# Fitting a helical minibinder to contactin-associated protein-like 2

Our starting design is a 92-residue minibinder that lays its third helix across the strands and neighbouring loops of its target, while its second helix makes a smaller contact. The target is the fibrinogen C-terminal domain of human contactin-associated protein-like 2. Every structure and binding outcome here is a computer prediction, and none has been measured.

Target sequence: NSIYEPSCEAYKHLGQTSNYYWIDPDGSGPLGPLKVYCNMTEDKVWTIVSHDLQMQTPVVGYNPEKYSVTQLVYSASMDQISAITDSAEYCEQYVSYFCKMSRLLNTPDGSPYTWWVGKANEKHYYWGGSGPGIQKCACGIERNCTDPKYYCNCDADYKQWRKDAGFLSYKDHLPVSQVVVGDTDRQGSEAKLSVGPLRCQGDRNYW

Starting design: SFVEAAGERLQALNDFLAELGSDDPEILDLQAIAEQLYQQAYQAQQELDAAEEDGDEDEAQYQEDELEDLRIELGFELEMLQAAFEHARRQQ

This is the structural model for those sequences.
């Protein structure tokens, strides 16, 4: 018997206001409670799950195939987070990649240099602002990249800093667990990465 | 100006929380994160202004890109800090 409510929506229904709360998404099931931030606006309730790399971080290091792997460690287990994403109406997570001579998704040979890994340990080749199966960045979707022949600002391979950023919003793929970056090995290449917290809105049990 | 508005909002929230006398570590963490983000945004705005005055278009673009991310991040933190203040007030 859990003494915690199953969700931020449940706490709001009881008259609570925004704060950190312990929630138990499966009640008496095997998942233990987790601490989340509940942001309760007048018309929406957001559940926010944080991780250890929310600050902008230089991309460093290589694996044997010359990839840099950035692993995110969340304040909850992946099973607990999956319970949150399963019950939410909508989830989003902000991703931002600053690049100097570092390509992101659309290389000349068609292979992406960078991907992120989702909750089921699967690779994804779309950036924030785009969606599943659409290998583009926000500027490619909006048709406003600085060089219009590319779908990401970073893919133009400029020697000056550029950025591709936006919200990932296909909740079945979230949260981001890793970002794997491959185009930082050339002389003069630099990149910086930031990944926001997981933000989920709504509770299917209160629809 | 986003940075001016955020600075005024952060100062007002800090003043309110000081009047409450709260030492809640979660509120203190939110304050520290918001202050750090505000200082980054303030510095980025100063560097953007200087780059625009100097005609340095590449530096101006970089600082504008930084400010866009900071607007999102600081906006979320200020919203959470506002909510934490309202929660703390109700508990007293």
């Amino acid at each position: 018997n859990s003494i915690y409510e199953p969700s931020c929506e449940a706490y709001k229904h009881l008259g609570q206001t925004s704060n950190y709360y312990w929630i138990d998404p499966d009640g008496s099931g095997p998942l233990g409670p987790l601490k989340v931030y509940c942001n309760m606006t007048e018309d929406k309730v957001w559940t926010i799950v944080s991780h250890d790399l929310q600050m902008q971080t230089p991309v460093v290091g290589y694996n044997p195939e010359k990839y840099s792997v950035t692993q995110l460690v969340y304040s909850a287990s992946m099973d607990q987070i999956s319970a949150i994403t399963d019950s939410a109406e909508y989830c989003e997570q902000y991703v931002s990649y600053f690049c100097k001579m570092s390509r992101l998704l659309n290389t000349p040979d068609g292979s992406p240099y960078t991907w992120w890994v989702g909750k089921a340990n699967e690779k994804h080749y779309y950036w924030g602002g785009s969606g599943p199966g659409i290998q583009k960045c926000a500027c490619g979707i909006e048709r406003n990249c600085t060089d219009p022949k590319y779908y990401c600002n970073c893919d133009a391979d400029y020697k000056q800093w550029r950025k591709d950023a936006g919200f990932l919003s296909y909740k079945d793929h979230l949260p981001v667990s890793q970002v794997v970056v491959g185009d930082t090995d050339r002389q003069g290449s630099e990149a910086k990465l930031s990944v926001g917290p997981l933000r989920c809105q709504g509770d299917r049990n209160y629809w | 100006s986003f940075v001016e508005a955020a600075g005024e909002r952060l100062q007002a929230l800090n003043d309110f929380l000081a009047e409450l006398g709260s030492d809640d570590p979660e509120i203190l963490d939110l304050q520290a994160i918001a202050e750090q983000l505000y200082q980054q945004a303030y510095q980025a705005q100063q560097e953007l202004d200087a780059a625009e005055e100097d005609g340095d278009e590449d530096e101006a673009q970089y600082q504008e890109d930084e400010l866009e991310d900071l607007r999102i991040e600081l906006g979320f933190e200020l919203e959470m800090l506002q909510a934490a203040f309202e929660h703390a007030r109700r508990q007293q």

Follow helix 3 from its beginning. The binder's D58 and Y62 meet the target around Q160 and W161. Next comes an acidic cluster, D65, E66, E68 and D69, facing a target surface that includes Y94, F98, K163 and K192. The binder's I72, F76 and M80 supply nonpolar contacts, and its H87 and R90 reach the target loop around T17. Each trial alters the running best and is compared with it.

## The middle of helix 3

The binder's D69 hydrogen bonds to the target's Y94 and S96, lies against Y94 and K163, and forms a salt bridge with that lysine. Is binding preserved in the D69L variant?

No, predicted binding is greatly reduced. The leucine touches the target's K163 and A165, but the polar bonds are gone and the binder sits in a different pose. The aspartate probably helps to hold the helix in register, which a hydrocarbon side chain may be unable to do. We keep the starting design.

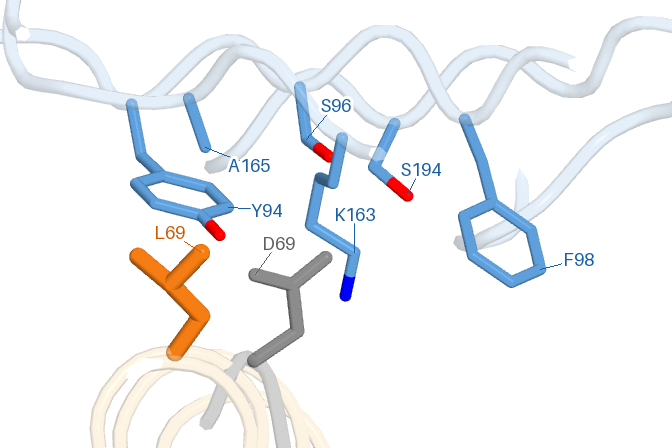
D69L beside target residues Y94, S96, K163 and A165, with the old side chain in gray, the new one in orange and the target's residues in blue. The close-ups each come from a single predicted structure, whose polar contacts are dashed; the discussion ignores those that don't recur across predictions.

A turn earlier, the binder's E66 forms a salt bridge with the target's K192, hydrogen bonds to Q56 and rests on F98. In short, what is the expected effect of E66N?

It is expected to enhance binding, and the variant becomes the running best. Yet the asparagine gives up both polar bonds and only grazes the target's F98, so the contacts do not explain the gain. One possibility is that removing a charge eases repulsion within the binder's acidic cluster.

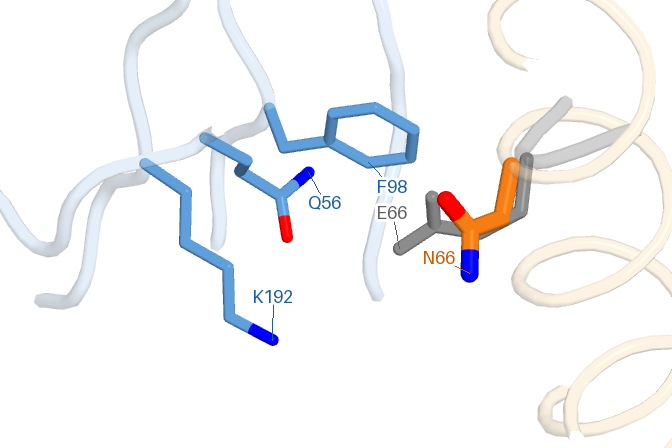
E66N with target residues Q56, F98 and K192.

Now take N66V and E73F together. The binder's N66 has only that glancing contact with the target's F98, and its E73 scarcely reaches the target's Q54 and S194. Which way does affinity move?

Upward, in the prediction, and both swaps join the running best. V66 settles against the target's F98, while F73 fits among the target's M55, Y94, S194, V195 and G196. Elsewhere, the binder's Y62 gains a hydrogen bond to the target's Q56, and its L70 and I72 meet the target's M55 and F167, respectively. Burial of nonpolar surface is the likely reason. The phenylalanine makes the broader contact, but this trial cannot divide the credit between the swaps.

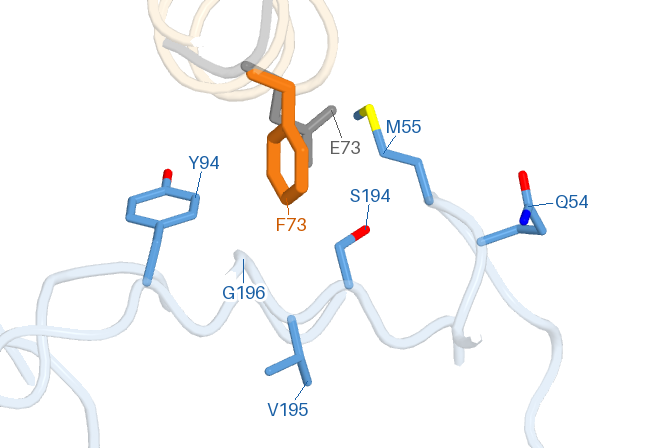
E73F with target residues M55, Y94, S194, V195 and G196.

## The flank around the target's Y20 and N39

On helix 2, the binder's E26 leans on the target's Y20 and forms a salt bridge with K35. Might the E26L variant bind more poorly?

No, predicted binding is similar, and the running best stands. Leucine keeps the contact with Y20 but cannot pair with the lysine. The binder's L30 picks up the target's Y37, while its Y62 loses the hydrogen bond to the target's Q56. Either the salt bridge contributes little, or small gains elsewhere offset its loss.

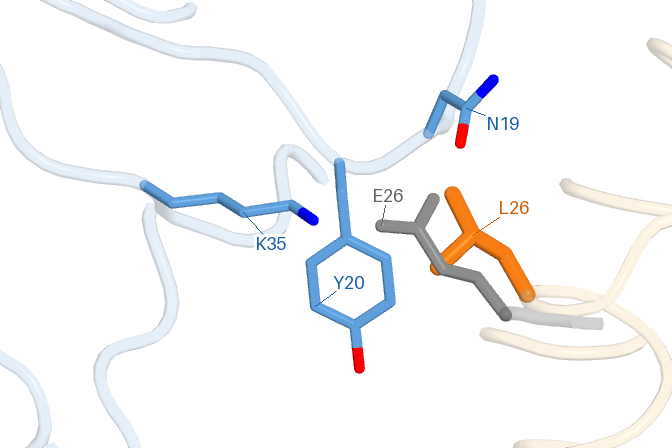
E26L with target residues N19, Y20 and K35.

Back on helix 3, the binder's E79 lies against the target's N39. E79D keeps the charge and shortens the side chain by one carbon. Should it be avoided?

Not necessarily: it is predicted to be neutral, though it is not carried forward. The aspartate only brushes the target's Y37 and N39, which suggests that the glutamate's closer contact adds little.

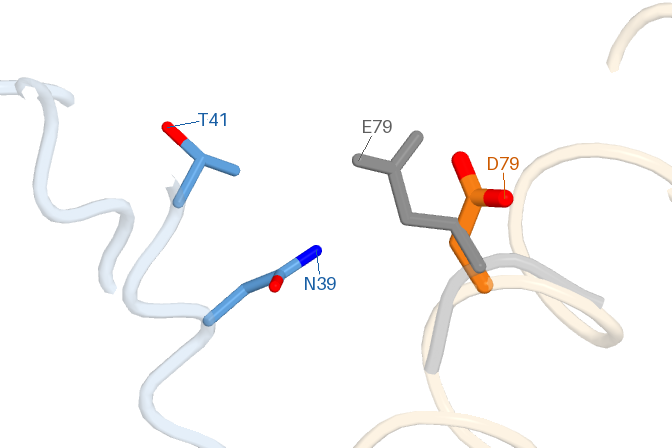
E79D with target residues N39 and T41.

## Facing the target's Y94 and S96

In the running best, the binder's D69 still hydrogen bonds to the target's Y94 and S96 and pairs with K163, but it now has V66 and F73 for neighbours. In this setting, is binding preserved with D69I?

No, the computed binding is reduced, and D69 stays. Isoleucine touches the target's M55, Q56, Y94 and F98 but makes none of the aspartate's polar bonds. The binder's D65 also trades its backbone hydrogen bond with the target's K163 for a salt bridge. The added nonpolar contact apparently cannot repay what is lost.

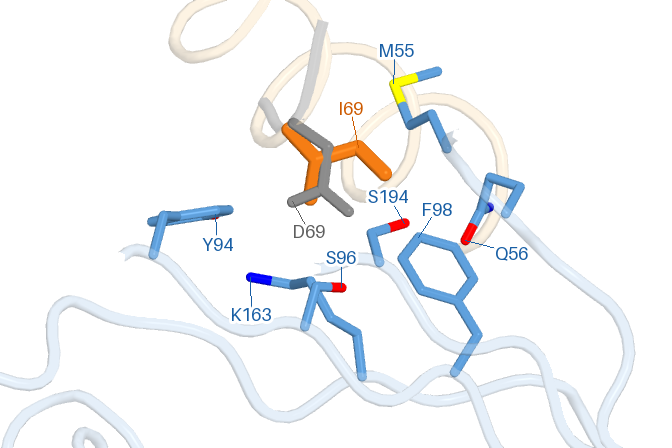
D69I with target residues M55, Q56, Y94, S96, F98 and K163.

D69Q offers a side chain that can hydrogen bond but has no charge, in place of the aspartate that engages the target's Y94, S96 and K163. What effect do you expect?

It is expected to diminish binding sharply, so the running best is unchanged. Glutamine hydrogen bonds to the target's S96 and S194 and lies beside M55 and F98. It misses Y94, however, and the target's K163 loses its salt bridges to binder positions 68 and 69 while gaining one to D65. Polarity alone seems insufficient here.

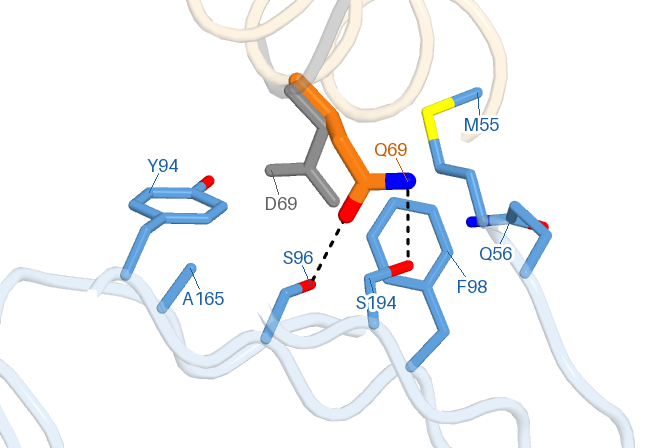
D69Q with target residues M55, Y94, S96, F98 and S194.

Consider E26D with D69E, which shortens one acid and lengthens another. The binder's E26 contacts the target's Y20 and K35, and its D69 holds the target's Y94, S96 and K163. In which direction does affinity move?

Predicted affinity stays about where it is, and the pair is not adopted. D26 keeps both partners. E69 lacks the salt bridge to the target's K163, which the binder's D65 takes up, but it still hydrogen bonds to the target's Y94 and S96 and adds bonds to Q56 and S194. A carboxylate that reaches both Y94 and S96 may be what this site needs, although either swap could be masking the other's effect.

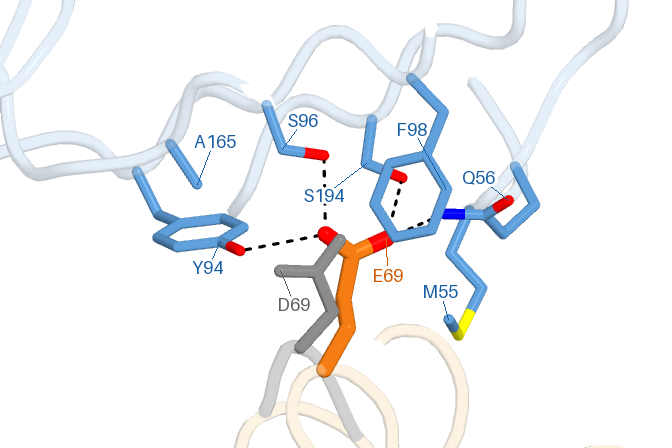
D69E with target residues M55, Q56, Y94, S96 and S194.

Methionine is flexible and can mould itself to a surface. If D69M replaces the binder's aspartate, with its bonds to the target's Y94, S96 and K163, might binding be poorer?

Yes, poorer binding is expected, and we keep D69. Methionine spreads over the target's M55, Q56 and F98 without making polar bonds, and the binder's Y62 loses its hydrogen bonds to the target's Q56 and K192. As with leucine and isoleucine, nonpolar contact appears to be a poor substitute for the carboxylate.

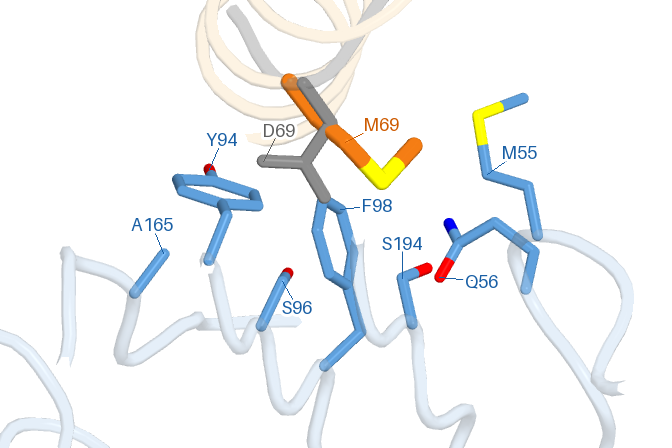
D69M with target residues M55, Q56, Y94, S96 and F98.

## Around the rim of the interface

The binder's Y62 sits against the target's F98 and W161 and hydrogen bonds to Q56 and K192. The binder's E68 forms a salt bridge with the target's K163. Should the combination of Y62L and E68D be avoided?

Not necessarily, since the prediction is neutral, and the running best remains as it is. L62 loses the hydrogen bonds but keeps contact with both aromatic rings, while D68 hardly reaches the lysine. This suggests that the lost polar bonds are dispensable, though neither swap is tested alone.

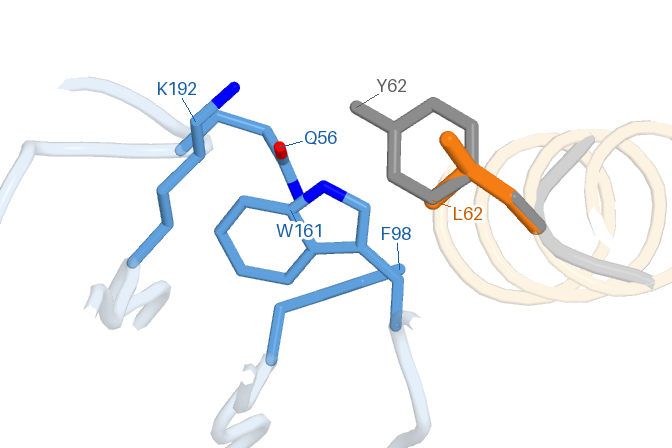
Y62L with target residues Q56, F98, W161 and K192.

Return to helix 2, where the binder's E26 touches the target's Y20 and pairs with K35. Is binding preserved with E26D by itself?

It is predicted to be preserved and slightly improved, so this variant becomes the running best. The aspartate makes the same contacts as the glutamate, leaving the small gain without a clear explanation. Perhaps the shorter side chain gives up less freedom in forming the salt bridge.

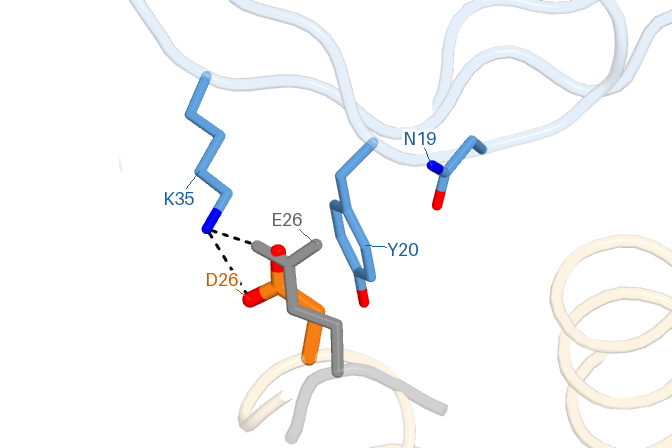
E26D with target residues N19, Y20 and K35.

Near the start of helix 3, the binder's D58 rests against the target's Q160. Its salt bridge to the target's R162, present in the starting design, is already absent. What is the expected effect of D58S?

Essentially none is expected, and D58 stays. Serine makes only faint contact with Q160, so this position probably bears little of the load.

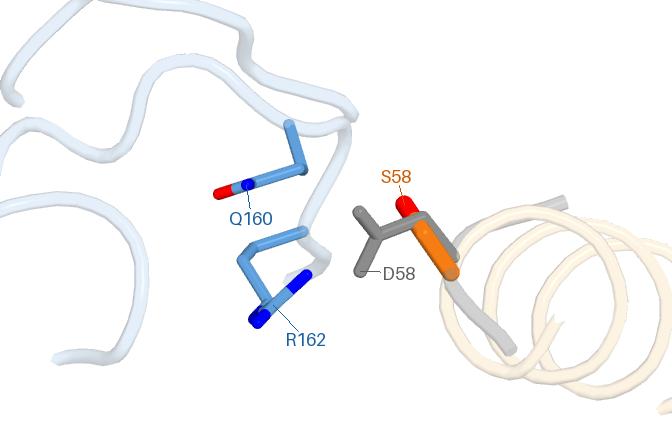
D58S with target residues Q160 and R162.

Toward the other end of the helix, the binder's small A83 is just within reach of the target's S18 and Y37. Which way does affinity move with the much bulkier A83W?

Nowhere much, according to the prediction, and the swap is set aside. Tryptophan lies against the target's S18 but finds no other partner, which suggests there is no pocket here for the ring to fill.

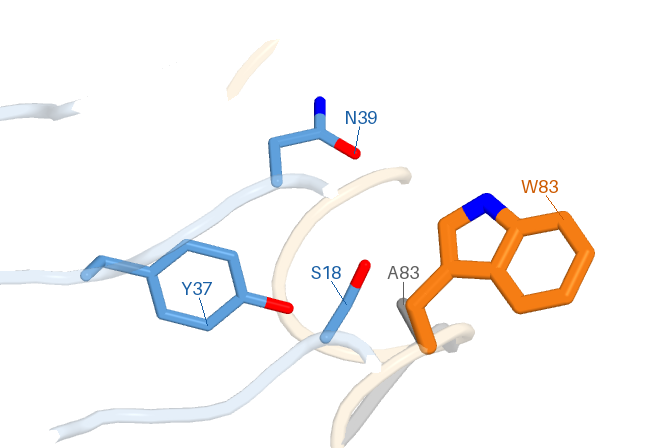
A83W with target residues S18, Y37 and N39.

A83Y puts a ring with a hydroxyl in place of the same alanine, which skims the target's S18 and Y37. Might this variant bind more poorly?

No, modelled binding is similar, and alanine remains. Tyrosine also rests on the target's S18, and its hydroxyl makes no hydrogen bond to the target. The position seems to have room for bulk without rewarding it.

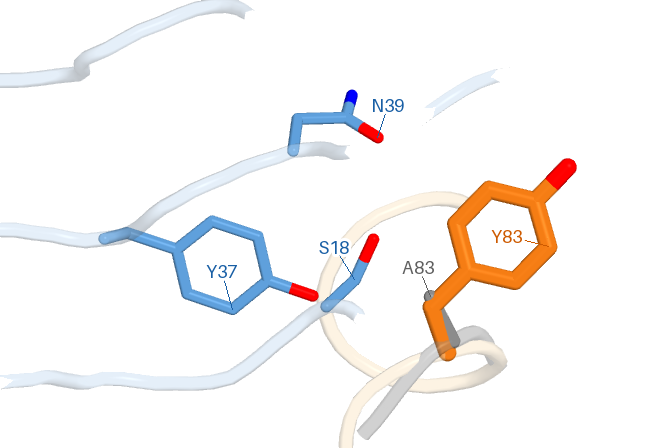
A83Y with target residues S18, Y37 and N39.

## The interface as a whole

The best design overall differs from the start by E26D, E66V and E73F. It is predicted to bind far better, and its interface is modelled with confidence.

Final design: SFVEAAGERLQALNDFLAELGSDDPDILDLQAIAEQLYQQAYQAQQELDAAEEDGDEDEAQYQEDVLEDLRIFLGFELEMLQAAFEHARRQQ

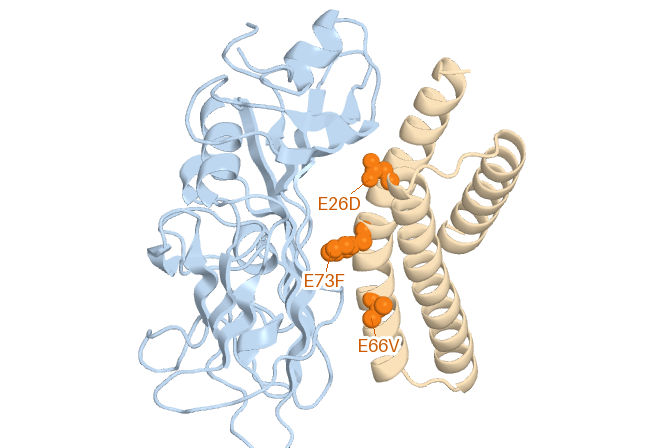
The whole final complex, with the target in pale blue, the binder in pale orange and the side chains changed by E26D, E66V and E73F as orange spheres.

So what does this target want from a binder? The predictions favor a carboxylate at binder position 69, hydrogen bonded to the target's Y94 and S96. Aspartate also pairs with the target's K163, and glutamate appears tolerable, though it is tried only alongside E26D. On either side they favor nonpolar residues, judged as a pair: valine at 66 against the target's F98, and phenylalanine at 73 among the target's M55, Y94 and S194 to G196.

The rim is more permissive. Aspartate has a slight predicted edge at binder position 26, and either tyrosine or leucine at 62 can cover the target's F98 and W161. Smaller side chains at binder positions 58, 68 and 79, or larger ones at 83, change little. The predictions argue against keeping the original pair of glutamates at 66 and 73 and, most clearly, against replacing the acid at 69 with a nonpolar side chain or a neutral amide.